Scientist: The target is a bacterial shikimate kinase, with this sequence: MIILLNGSINSGKSTVAKILKARIGNTAVVEIDTLSEFIDWIPLEESIPINLENAASVTKNLTKRGINVILPYPLSKKDYDFLINDFETLNQKIHVVTLSPELEVALNNRGQRELDDWERDRIKYHYEQGVNCPSFGVIIDNSRQTPQETVNQILDYIK

The starting design is an 81-residue minibinder: RQKLTEAQKAELRSELRRILRAIIRGEPVGMSPARMYGNLASILRNYELDAEQKRLIAEIAERYLPGSEDEAEVARLVRQN

Predicted complex (target, then binder):
């Protein structure tokens, strides 16, 4: 099984992914942004396609061995189309879940850390591009949820 | 050396500030000293940087690579950028 966990920066993807991995068992979380650690820094727009291709390869390798995969990542329509098309031949269940808190909740980082100007601008960019309200998968407004409540809702969806 | 757009300059400053903050707070940085050196040197060799970006890189190297040949090389690359 593959879970694409979409949402803007600070939508709670990493916390939700960690709990969800523990609840499902035999599951890997593949943090796509960490895949750029293999290369020296390049601008984000240049690293995205490299990281997505590498993440797809890692996912195929893990699922071939019967390990479930959670992919937390802010998905454009283009990124979603790439992953779904690449996974089409895997004979795997693919679930797509978007964490969609109110913009102000994401901008305030739920009070957990201070954001710099670039991070705030990136969150606004994601909401402007509709990352929080895609035409694909299910959408969960987690503005007023604990991570555990969000995970329970995801588990009910993927049943 | 390749020029960065203003948006890419802001992106790099944000990344460097996050790294420096983690070092100062004693939080995990997510890379070894050797890999940090390779990353900083590559940035300095490949891109035209502004003064703030160079200041941040020098401070990261001073704190994360202290008293090393790698720190000295980063300092040299900063001066040449």
């Amino acid at each position: 099984m593959i879970i694409l966990l979409n949402g803007s920066i600070n939508s709670g993807k990493s916390t939700v992914a960690k709990i969800l991995k523990a609840r499902i068992g035999n599951t890997a979380v593949v943090e796509i942004d960490t895949l750029s650690e293999f290369i020296d820094w390049i601008p984000l727009e240049e690293s995205i396609p490299i990281n997505l291709e590498n993440a797809a390869s890692v996912t195929k390798n893990l699922t071939k061995r019967g390990i479930n995969v959670i992919l937390p990542y802010p998905l454009s329509k283009k990124d979603y189309d790439f992953l779904i098309n690449d996974f089409e031949t895997l004979n795997q269940k693919i679930h797509v879940v978007t964490l969609s808190p109110e913009l102000e909740v994401a901008l305030n980082n739920r009070g957990q850390r201070e954001l710099d100007d670039w991070e705030r601008d990136r969150i606004k960019y994601h909401y402007e591009q509709g990352v929080n309200c895609p035409s694909f998968g299910v959408i969960i407004d987690n503005s007023r949820q604990t991570p555990q409540e969000t995970v329970n809702q995801i588990l009910d969806y993927i049943k | 050396r390749q020029k960065l757009t203003e948006a890419q300059k802001a992106e790099l400053r944000s990344e460097l500030r996050r790294i420096l903050r983690a070092i100062i707070r004693g939080e995990p940085v997510g890379m070894s000293p050797a890999r940090m050196y390779g990353n900083l040197a590559s940035i300095l060799r490949n891109y035209e940087l502004d003064a703030e970006q160079k200041r941040l890189i020098a401070e990261i190297a001073e704190r994360y690579l202290p008293g090393s040949e790698d720190e000295a090389e980063v300092a040299r690359l900063v001066r040449q950028n």

How does it sit?

Colleague: Its first two helices meet the target. Binder Leu4, Leu12, Ile43 and Tyr47 surround target Trp41, while binder Glu11 lies against target Pro43, Leu44 and Trp118. Polar binder residues engage the target's acidic Glu37, Asp40 and Asp116. All structures and binding outcomes here are predictions, with no measurements behind them.

Scientist: Binder Glu11 also hydrogen-bonds to the backbone of target Leu44. Assume Glu11Ile is introduced. Is binding predicted to drop?

Colleague: Yes, it's predicted to drop. Isoleucine only grazes target Trp118, and other binder contacts with Trp41 and Asp116 disappear. Glutamate's hydrogen bond probably helps position the helix.

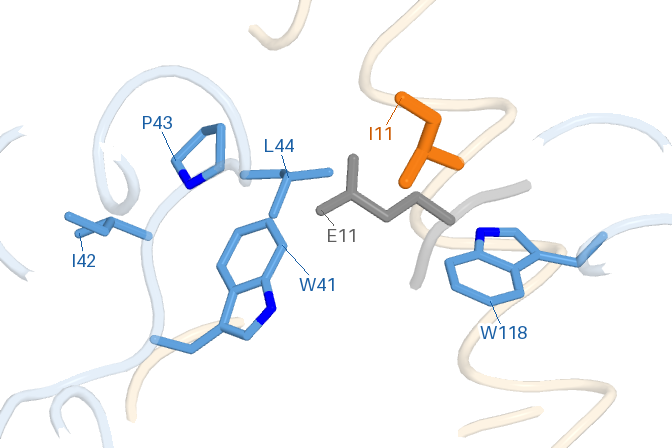
Glu11Ile is shown with the old side chain gray, the new one orange, and target residues, including Pro43, Leu44 and Trp118, blue. Throughout, dashed lines are the polar contacts of just the one model drawn; some don't hold up in repeat predictions, and the text doesn't count them.

Scientist: Nearby, binder Ser14 hydrogen-bonds to target Asp116 and touches Trp118. Does Glu11Val + Ser14Asn weaken or strengthen the predicted association?

Colleague: It weakens it in the model. Valine makes no lasting contact, asparagine only brushes target Trp118, and the binder shifts, losing several second-helix hydrogen bonds. Removing glutamate may again contribute.

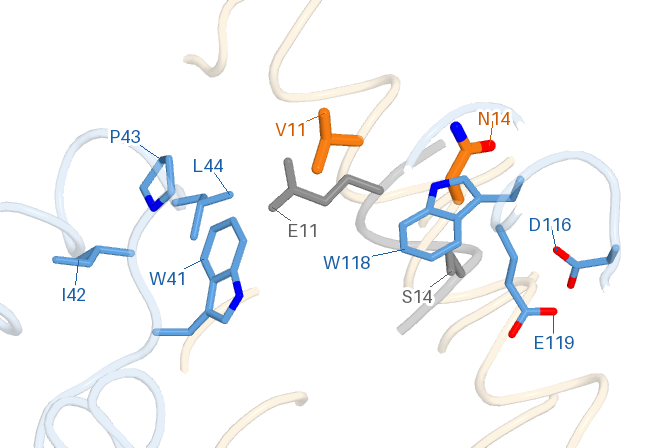
Glu11Val + Ser14Asn is shown with target Leu44, Asp116 and Trp118.

Scientist: Binder Arg55 and Gln80, on the third and fourth helices, have no stable target contacts. Does Arg55Ala + Gln80Glu strengthen predicted binding?

Colleague: No, predicted binding stays about the same. Neither new residue engages the target either.

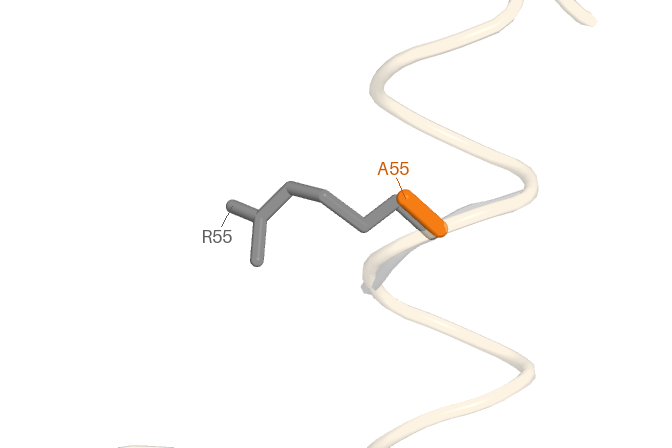
Arg55Ala is shown, with no target residue close enough to draw.

Scientist: Binder Ser42 hydrogen-bonds to target Asp40, and the binder's loop residue Tyr47 rests against target Trp41 and Pro43. What does Ser42Met + Tyr47Ala do to computed affinity?

Colleague: It lowers computed affinity sharply, and the binder cannot be placed reliably. Losing the aromatic ring is a plausible cause, though methionine could also crowd the interface.

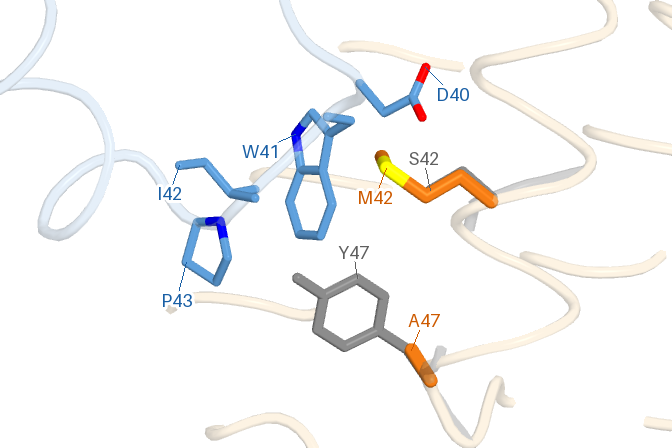
Ser42Met + Tyr47Ala is laid onto the earlier pose beside target Asp40, Trp41 and Pro43.

Scientist: Leu4, in the binder's opening loop, touches target Trp41. Would a Leu4Val candidate be expected to lose grip?

Colleague: Yes, its grip is expected to loosen. Valine loses that contact, probably because it is too short to reach the ring.

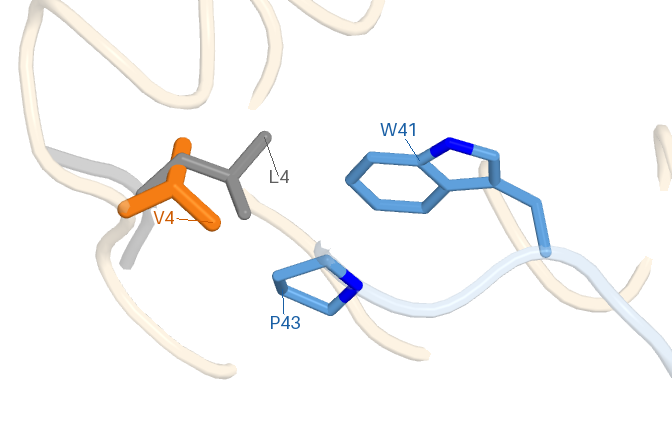
Leu4Val is shown with target Trp41 and Pro43.

Scientist: Assume Gln80Glu is introduced alone, away from the interface. Is binding predicted to drop?

Colleague: No, it's predicted to stay level, and the position still has no target partner.

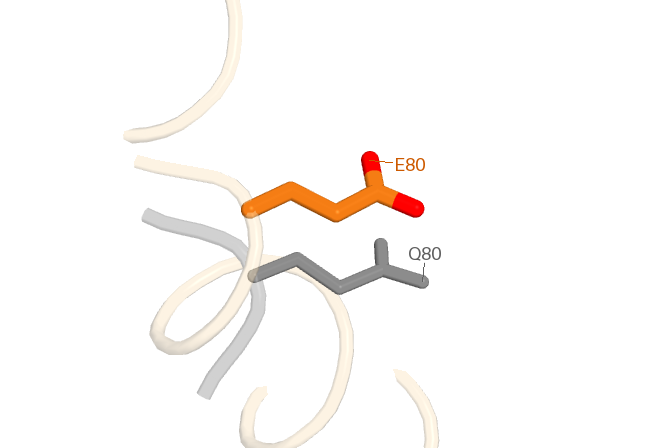
Gln80Glu is shown, with no target residue within drawing range.

Scientist: In the binder's first helix, Ala10 grazes target Trp118 and Leu12 lies against target Trp41. Does Ala10Glu + Leu12Tyr weaken or strengthen the modelled association?

Colleague: It weakens the modelled association greatly, leaving no dependable arrangement of the complex. Tyrosine may be too bulky for leucine's place, but its effect isn't separated from glutamate's. The starting design remains the current lead.

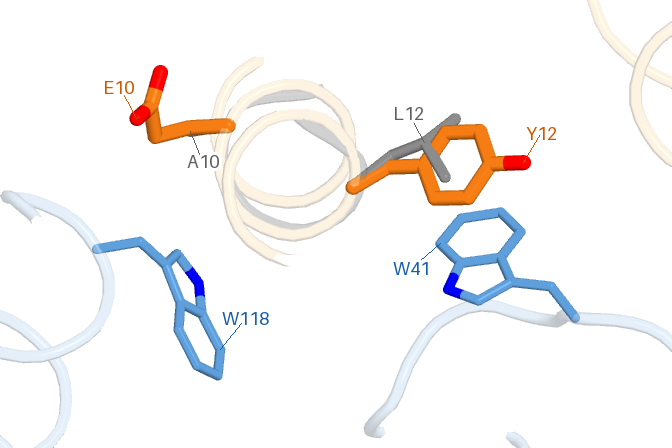
Ala10Glu + Leu12Tyr is laid onto the earlier pose beside target Trp41 and Trp118.

Scientist: Gln2 and Lys3, in the binder's opening loop, make no persistent target contact. Does Gln2Arg + Lys3Val strengthen predicted binding?

Colleague: Yes, predicted binding strengthens, and this becomes the current lead. Arg2 forms a salt bridge with target Glu46, while Val3 stays unengaged. The new charge pair is the likely reason, although neither replacement is tried alone.

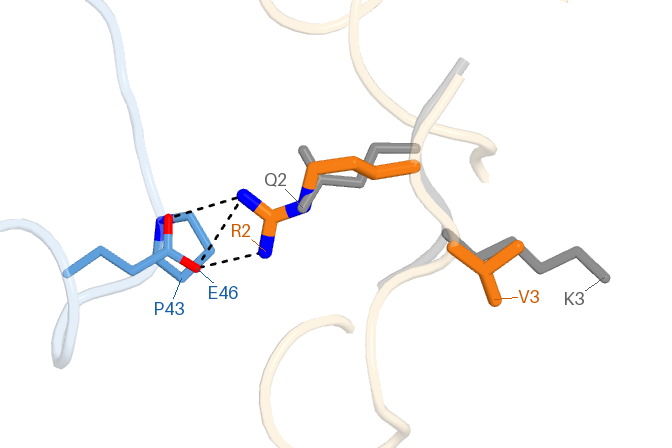
Gln2Arg + Lys3Val is shown with target Pro43 and Glu46.

Scientist: Binder Glu15, in the first helix, also lacks a steady partner. What does Glu15Tyr do to computed affinity?

Colleague: It raises computed affinity and joins the current lead. Tyrosine settles against target Trp41, which binder Glu11 now touches too. The added ring probably buries more of the tryptophan's surface.

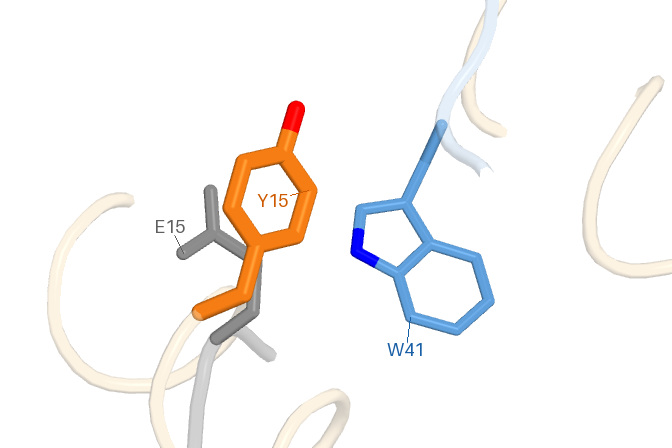
Glu15Tyr is shown with target Trp41.

Scientist: Binder Arg35, in the second helix, now hydrogen-bonds to the backbone of target Glu37 and Ile39 and pairs with Asp40. Binder Leu12 still touches target Trp41. Would Leu12Ile + Arg35Pro be expected to lose grip?

Colleague: Yes, its expected grip loosens greatly. Isoleucine keeps contact with target Trp41, but binder Leu4 loses it, and proline holds none of arginine's partners. Proline may also distort the helix, though both replacements could contribute.

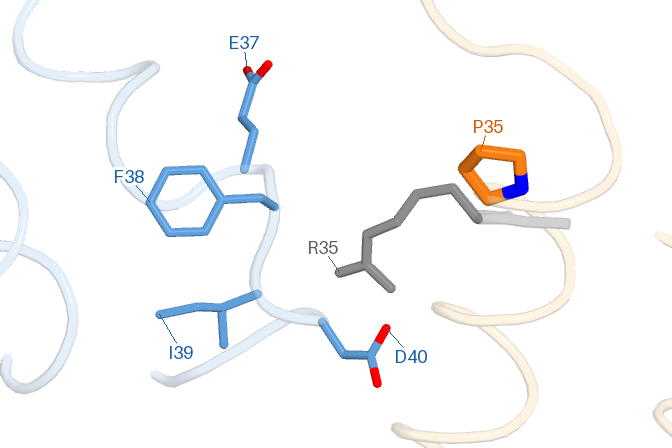
Arg35Pro is shown with target Glu37, Ile39 and Asp40.

Scientist: Binder Ala7 lightly touches target Trp118, and binder Gly38 skims target Asp40. Assume Ala7Asp + Gly38Arg is introduced. Is binding predicted to drop?

Colleague: No, it's predicted to stay level. Both contacts remain marginal, and arginine forms no salt bridge with target Asp40. Neither replacement is kept.

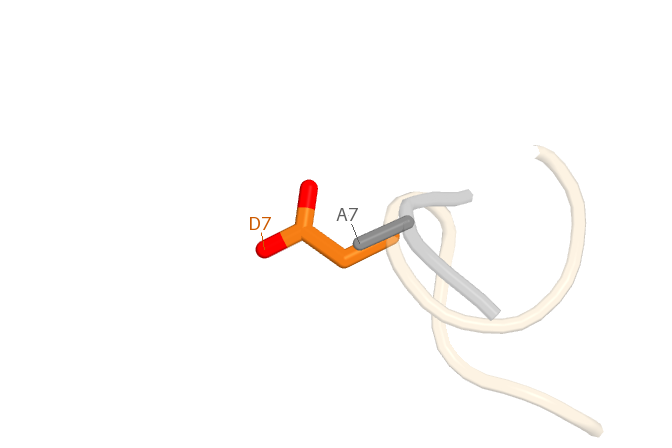
Ala7Asp is shown, with no target residue near enough to include.

Scientist: Return to binder Ser14, by target Asp116 and Trp118, and binder Arg35, by target Glu37, Ile39 and Asp40. Does Ser14Lys + Arg35Tyr weaken or strengthen the predicted association?

Colleague: It's predicted to weaken it. Lysine gains salt bridges to target Asp116 and Glu119, but tyrosine finds no partner, and binder Glu11 loses its packing against target Trp41, Pro43 and Leu44. The new charge pairs apparently cannot offset the losses.

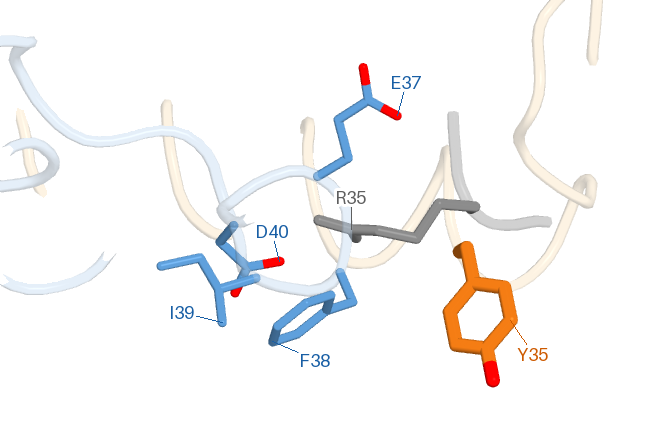
Arg35Tyr is shown with target Glu37, Ile39 and Asp40.

Scientist: Binder Arg17, in the first helix, has no regular contact, while Tyr47 covers target Trp41 and Pro43. Does Arg17Glu + Tyr47Phe strengthen modelled binding?

Colleague: No, modelled binding stays about the same. Phenylalanine keeps both contacts and adds target Ile42, while glutamate sits near the like-charged target Asp116. The ring seems sufficient without its hydroxyl, though opposing effects could be cancelling.

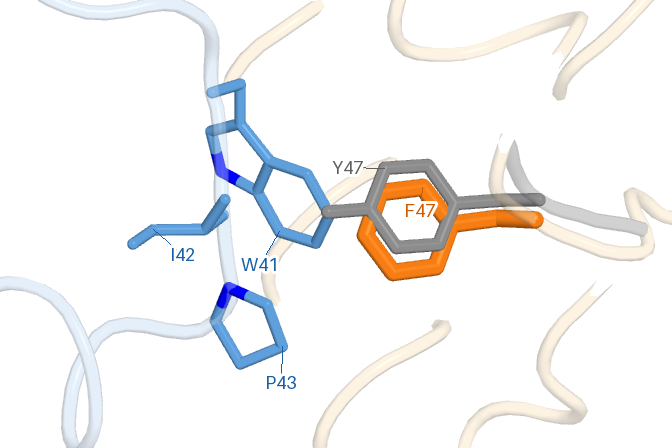
Tyr47Phe is shown with target Trp41, Ile42 and Pro43.

Scientist: Pair that ring replacement with one at binder Gly38, on the fringe of target Asp40. What does Gly38Gln + Tyr47Phe do to computed affinity?

Colleague: Nothing meaningful; computed affinity holds steady. Glutamine only skims target Asp40, phenylalanine again adds Ile42, and binder Met31 meets target Glu37. The current lead is unchanged.

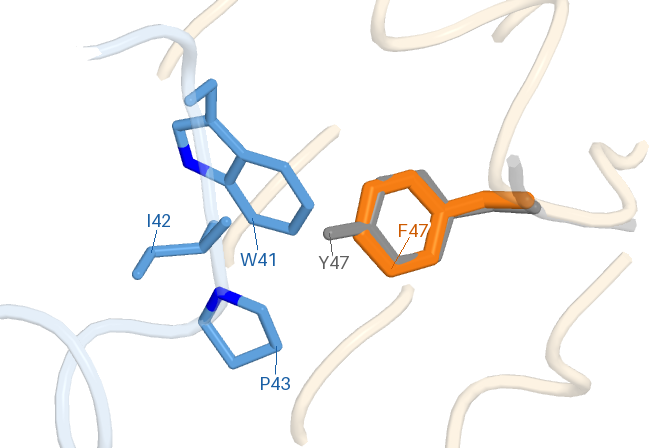
Tyr47Phe appears beside target Trp41, Ile42 and Pro43.

Scientist: Binder Gln8, in the first helix, rests on target Pro43, and Arg35 still has its hydrogen bonds and salt bridge. Would Gln8Asp + Arg35Asn be expected to lose grip?

Colleague: No, its grip is expected to tighten, making it the current lead. Aspartate stays on target Pro43, while asparagine only brushes Glu37 and Phe38. Binder Glu11 leaves target Pro43 but hydrogen-bonds to Trp41, binder Asn39 gains a backbone hydrogen bond with target Asp40, and binder Met31 touches target Glu37. The benefit may come from these neighbours settling differently, and neither replacement can take sole credit.

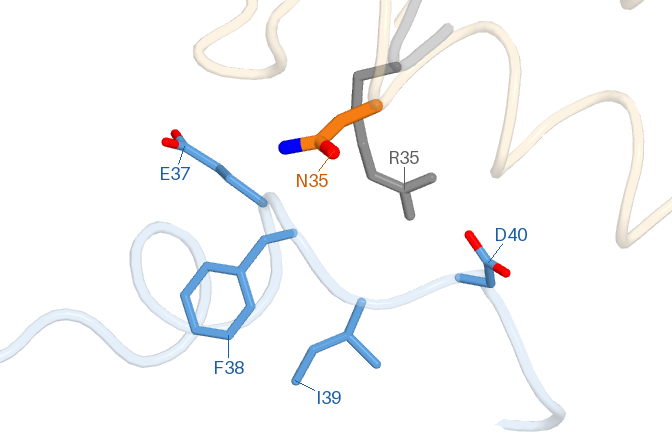
Arg35Asn is shown with target Glu37, Phe38 and Asp40.

Scientist: The binder's loop residue Gly30 grazes target Glu37. Binder Asn39 bonds to target Asp40 and the Trp41 backbone. Assume Gly30Arg + Asn39Trp is introduced. Is binding predicted to drop?

Colleague: Yes, it's predicted to drop. Arginine pairs with target Glu37 and touches Thr34, and tryptophan lies against Asp40 and Trp41. However, asparagine's hydrogen bonds vanish, as does packing by binder Glu11 on target Trp41 and by Met31 on Glu37. Those losses may outweigh the gains here and elsewhere.

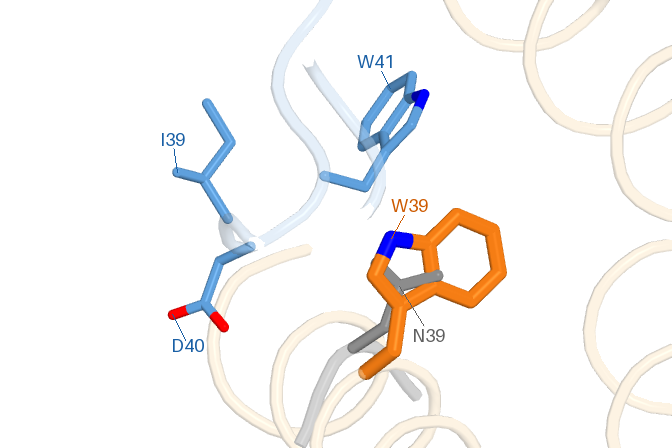
Asn39Trp is shown with target Ile39, Asp40 and Trp41.

Scientist: Binder Gly38 still hardly reaches target Asp40. Does Gly38Gln alone weaken or strengthen the modelled association?

Colleague: It weakens it in the model. Glutamine's contact is just as marginal, so the contacts don't explain the result.

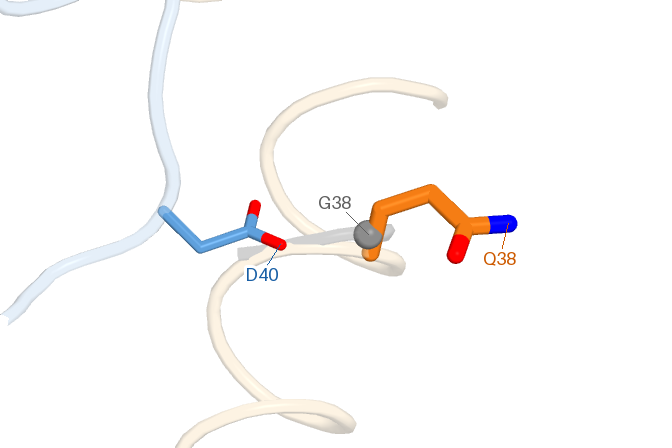
Gly38Gln is shown with target Asp40.

Scientist: Binder Ser42, in the second helix, touches and hydrogen-bonds to target Asp40. Does Ser42Asn strengthen predicted binding?

Colleague: No, predicted binding stays about the same. Asparagine keeps the packing without the hydrogen bond, suggesting that bond is dispensable. The current lead retains serine.

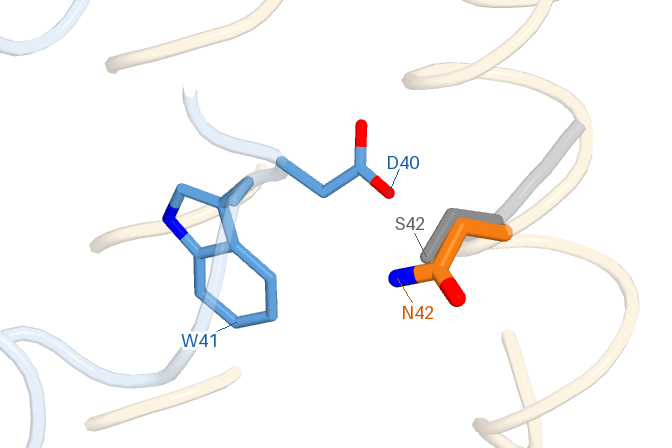
Ser42Asn is shown with target Asp40 and Trp41.

Scientist: Binder Asp8 touches target Pro43, and binder Tyr47 touches both Pro43 and Trp41. What does Asp8Asn + Tyr47Phe do to computed affinity?

Colleague: Computed affinity holds steady, and neither is kept. Those contacts persist, phenylalanine adds target Ile42, and binder Glu11 trades its hydrogen bond to target Trp41 for packing on Pro43. A negative charge at binder position 8 seems unnecessary.

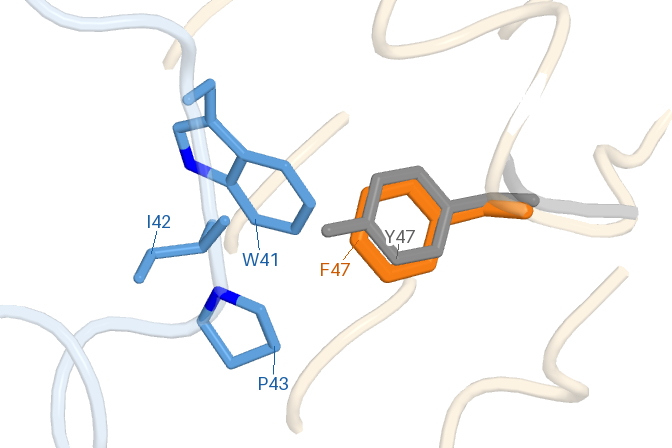
Tyr47Phe is drawn alongside target Trp41, Ile42 and Pro43.

Scientist: Which candidate is best overall?

Colleague: The one carrying Gln2Arg + Lys3Val + Gln8Asp + Glu15Tyr + Arg35Asn. It has a confidently modelled interface and is predicted to bind far better than the start. Its sequence is: RRVLTEADKAELRSYLRRILRAIIRGEPVGMSPANMYGNLASILRNYELDAEQKRLIAEIAERYLPGSEDEAEVARLVRQN

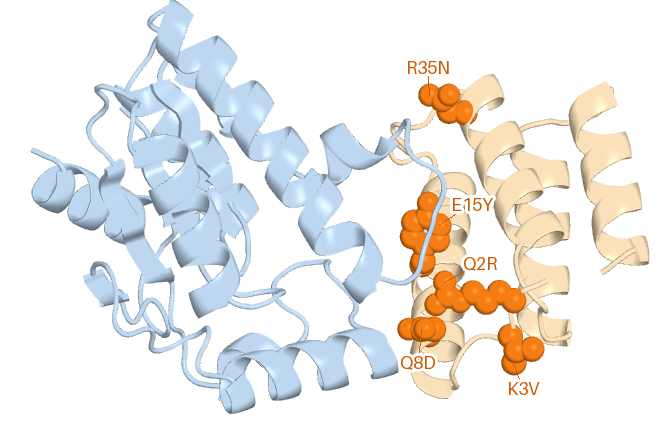
The whole final complex is shown with the target pale blue, the binder pale orange, and side chains that differ from the start as orange spheres.

Scientist: So what does this target want from a binder?

Colleague: The predictions favor enclosing target Trp41 with hydrophobic and aromatic side chains: binder Leu4, Leu12, Tyr15, Ile43 and either tyrosine or phenylalanine at 47. They also favor keeping binder Glu11 and Asn39, whose polar groups bond to the target's backbone.

Around that centre, the favored design meets acidic residues with arginines and hydrogen-bond donors. Binder Arg2 reaches target Glu46, Ser14 and Arg18 reach target Asp116, and Arg21 and Arg25 reach target Glu114. Compact polar residues suit binder positions 8, 35 and 42, while the replacements at distant 55 and 80 offer nothing.

The predictions argue against shortening binder Leu4, swapping Glu11 for a branched hydrophobic residue, or adding glutamine at 38 in the final design. With less certainty, because they come from paired replacements, they also disfavor bulky aromatics at 12, 35 and 39, proline at 35, and removing the ring at 47.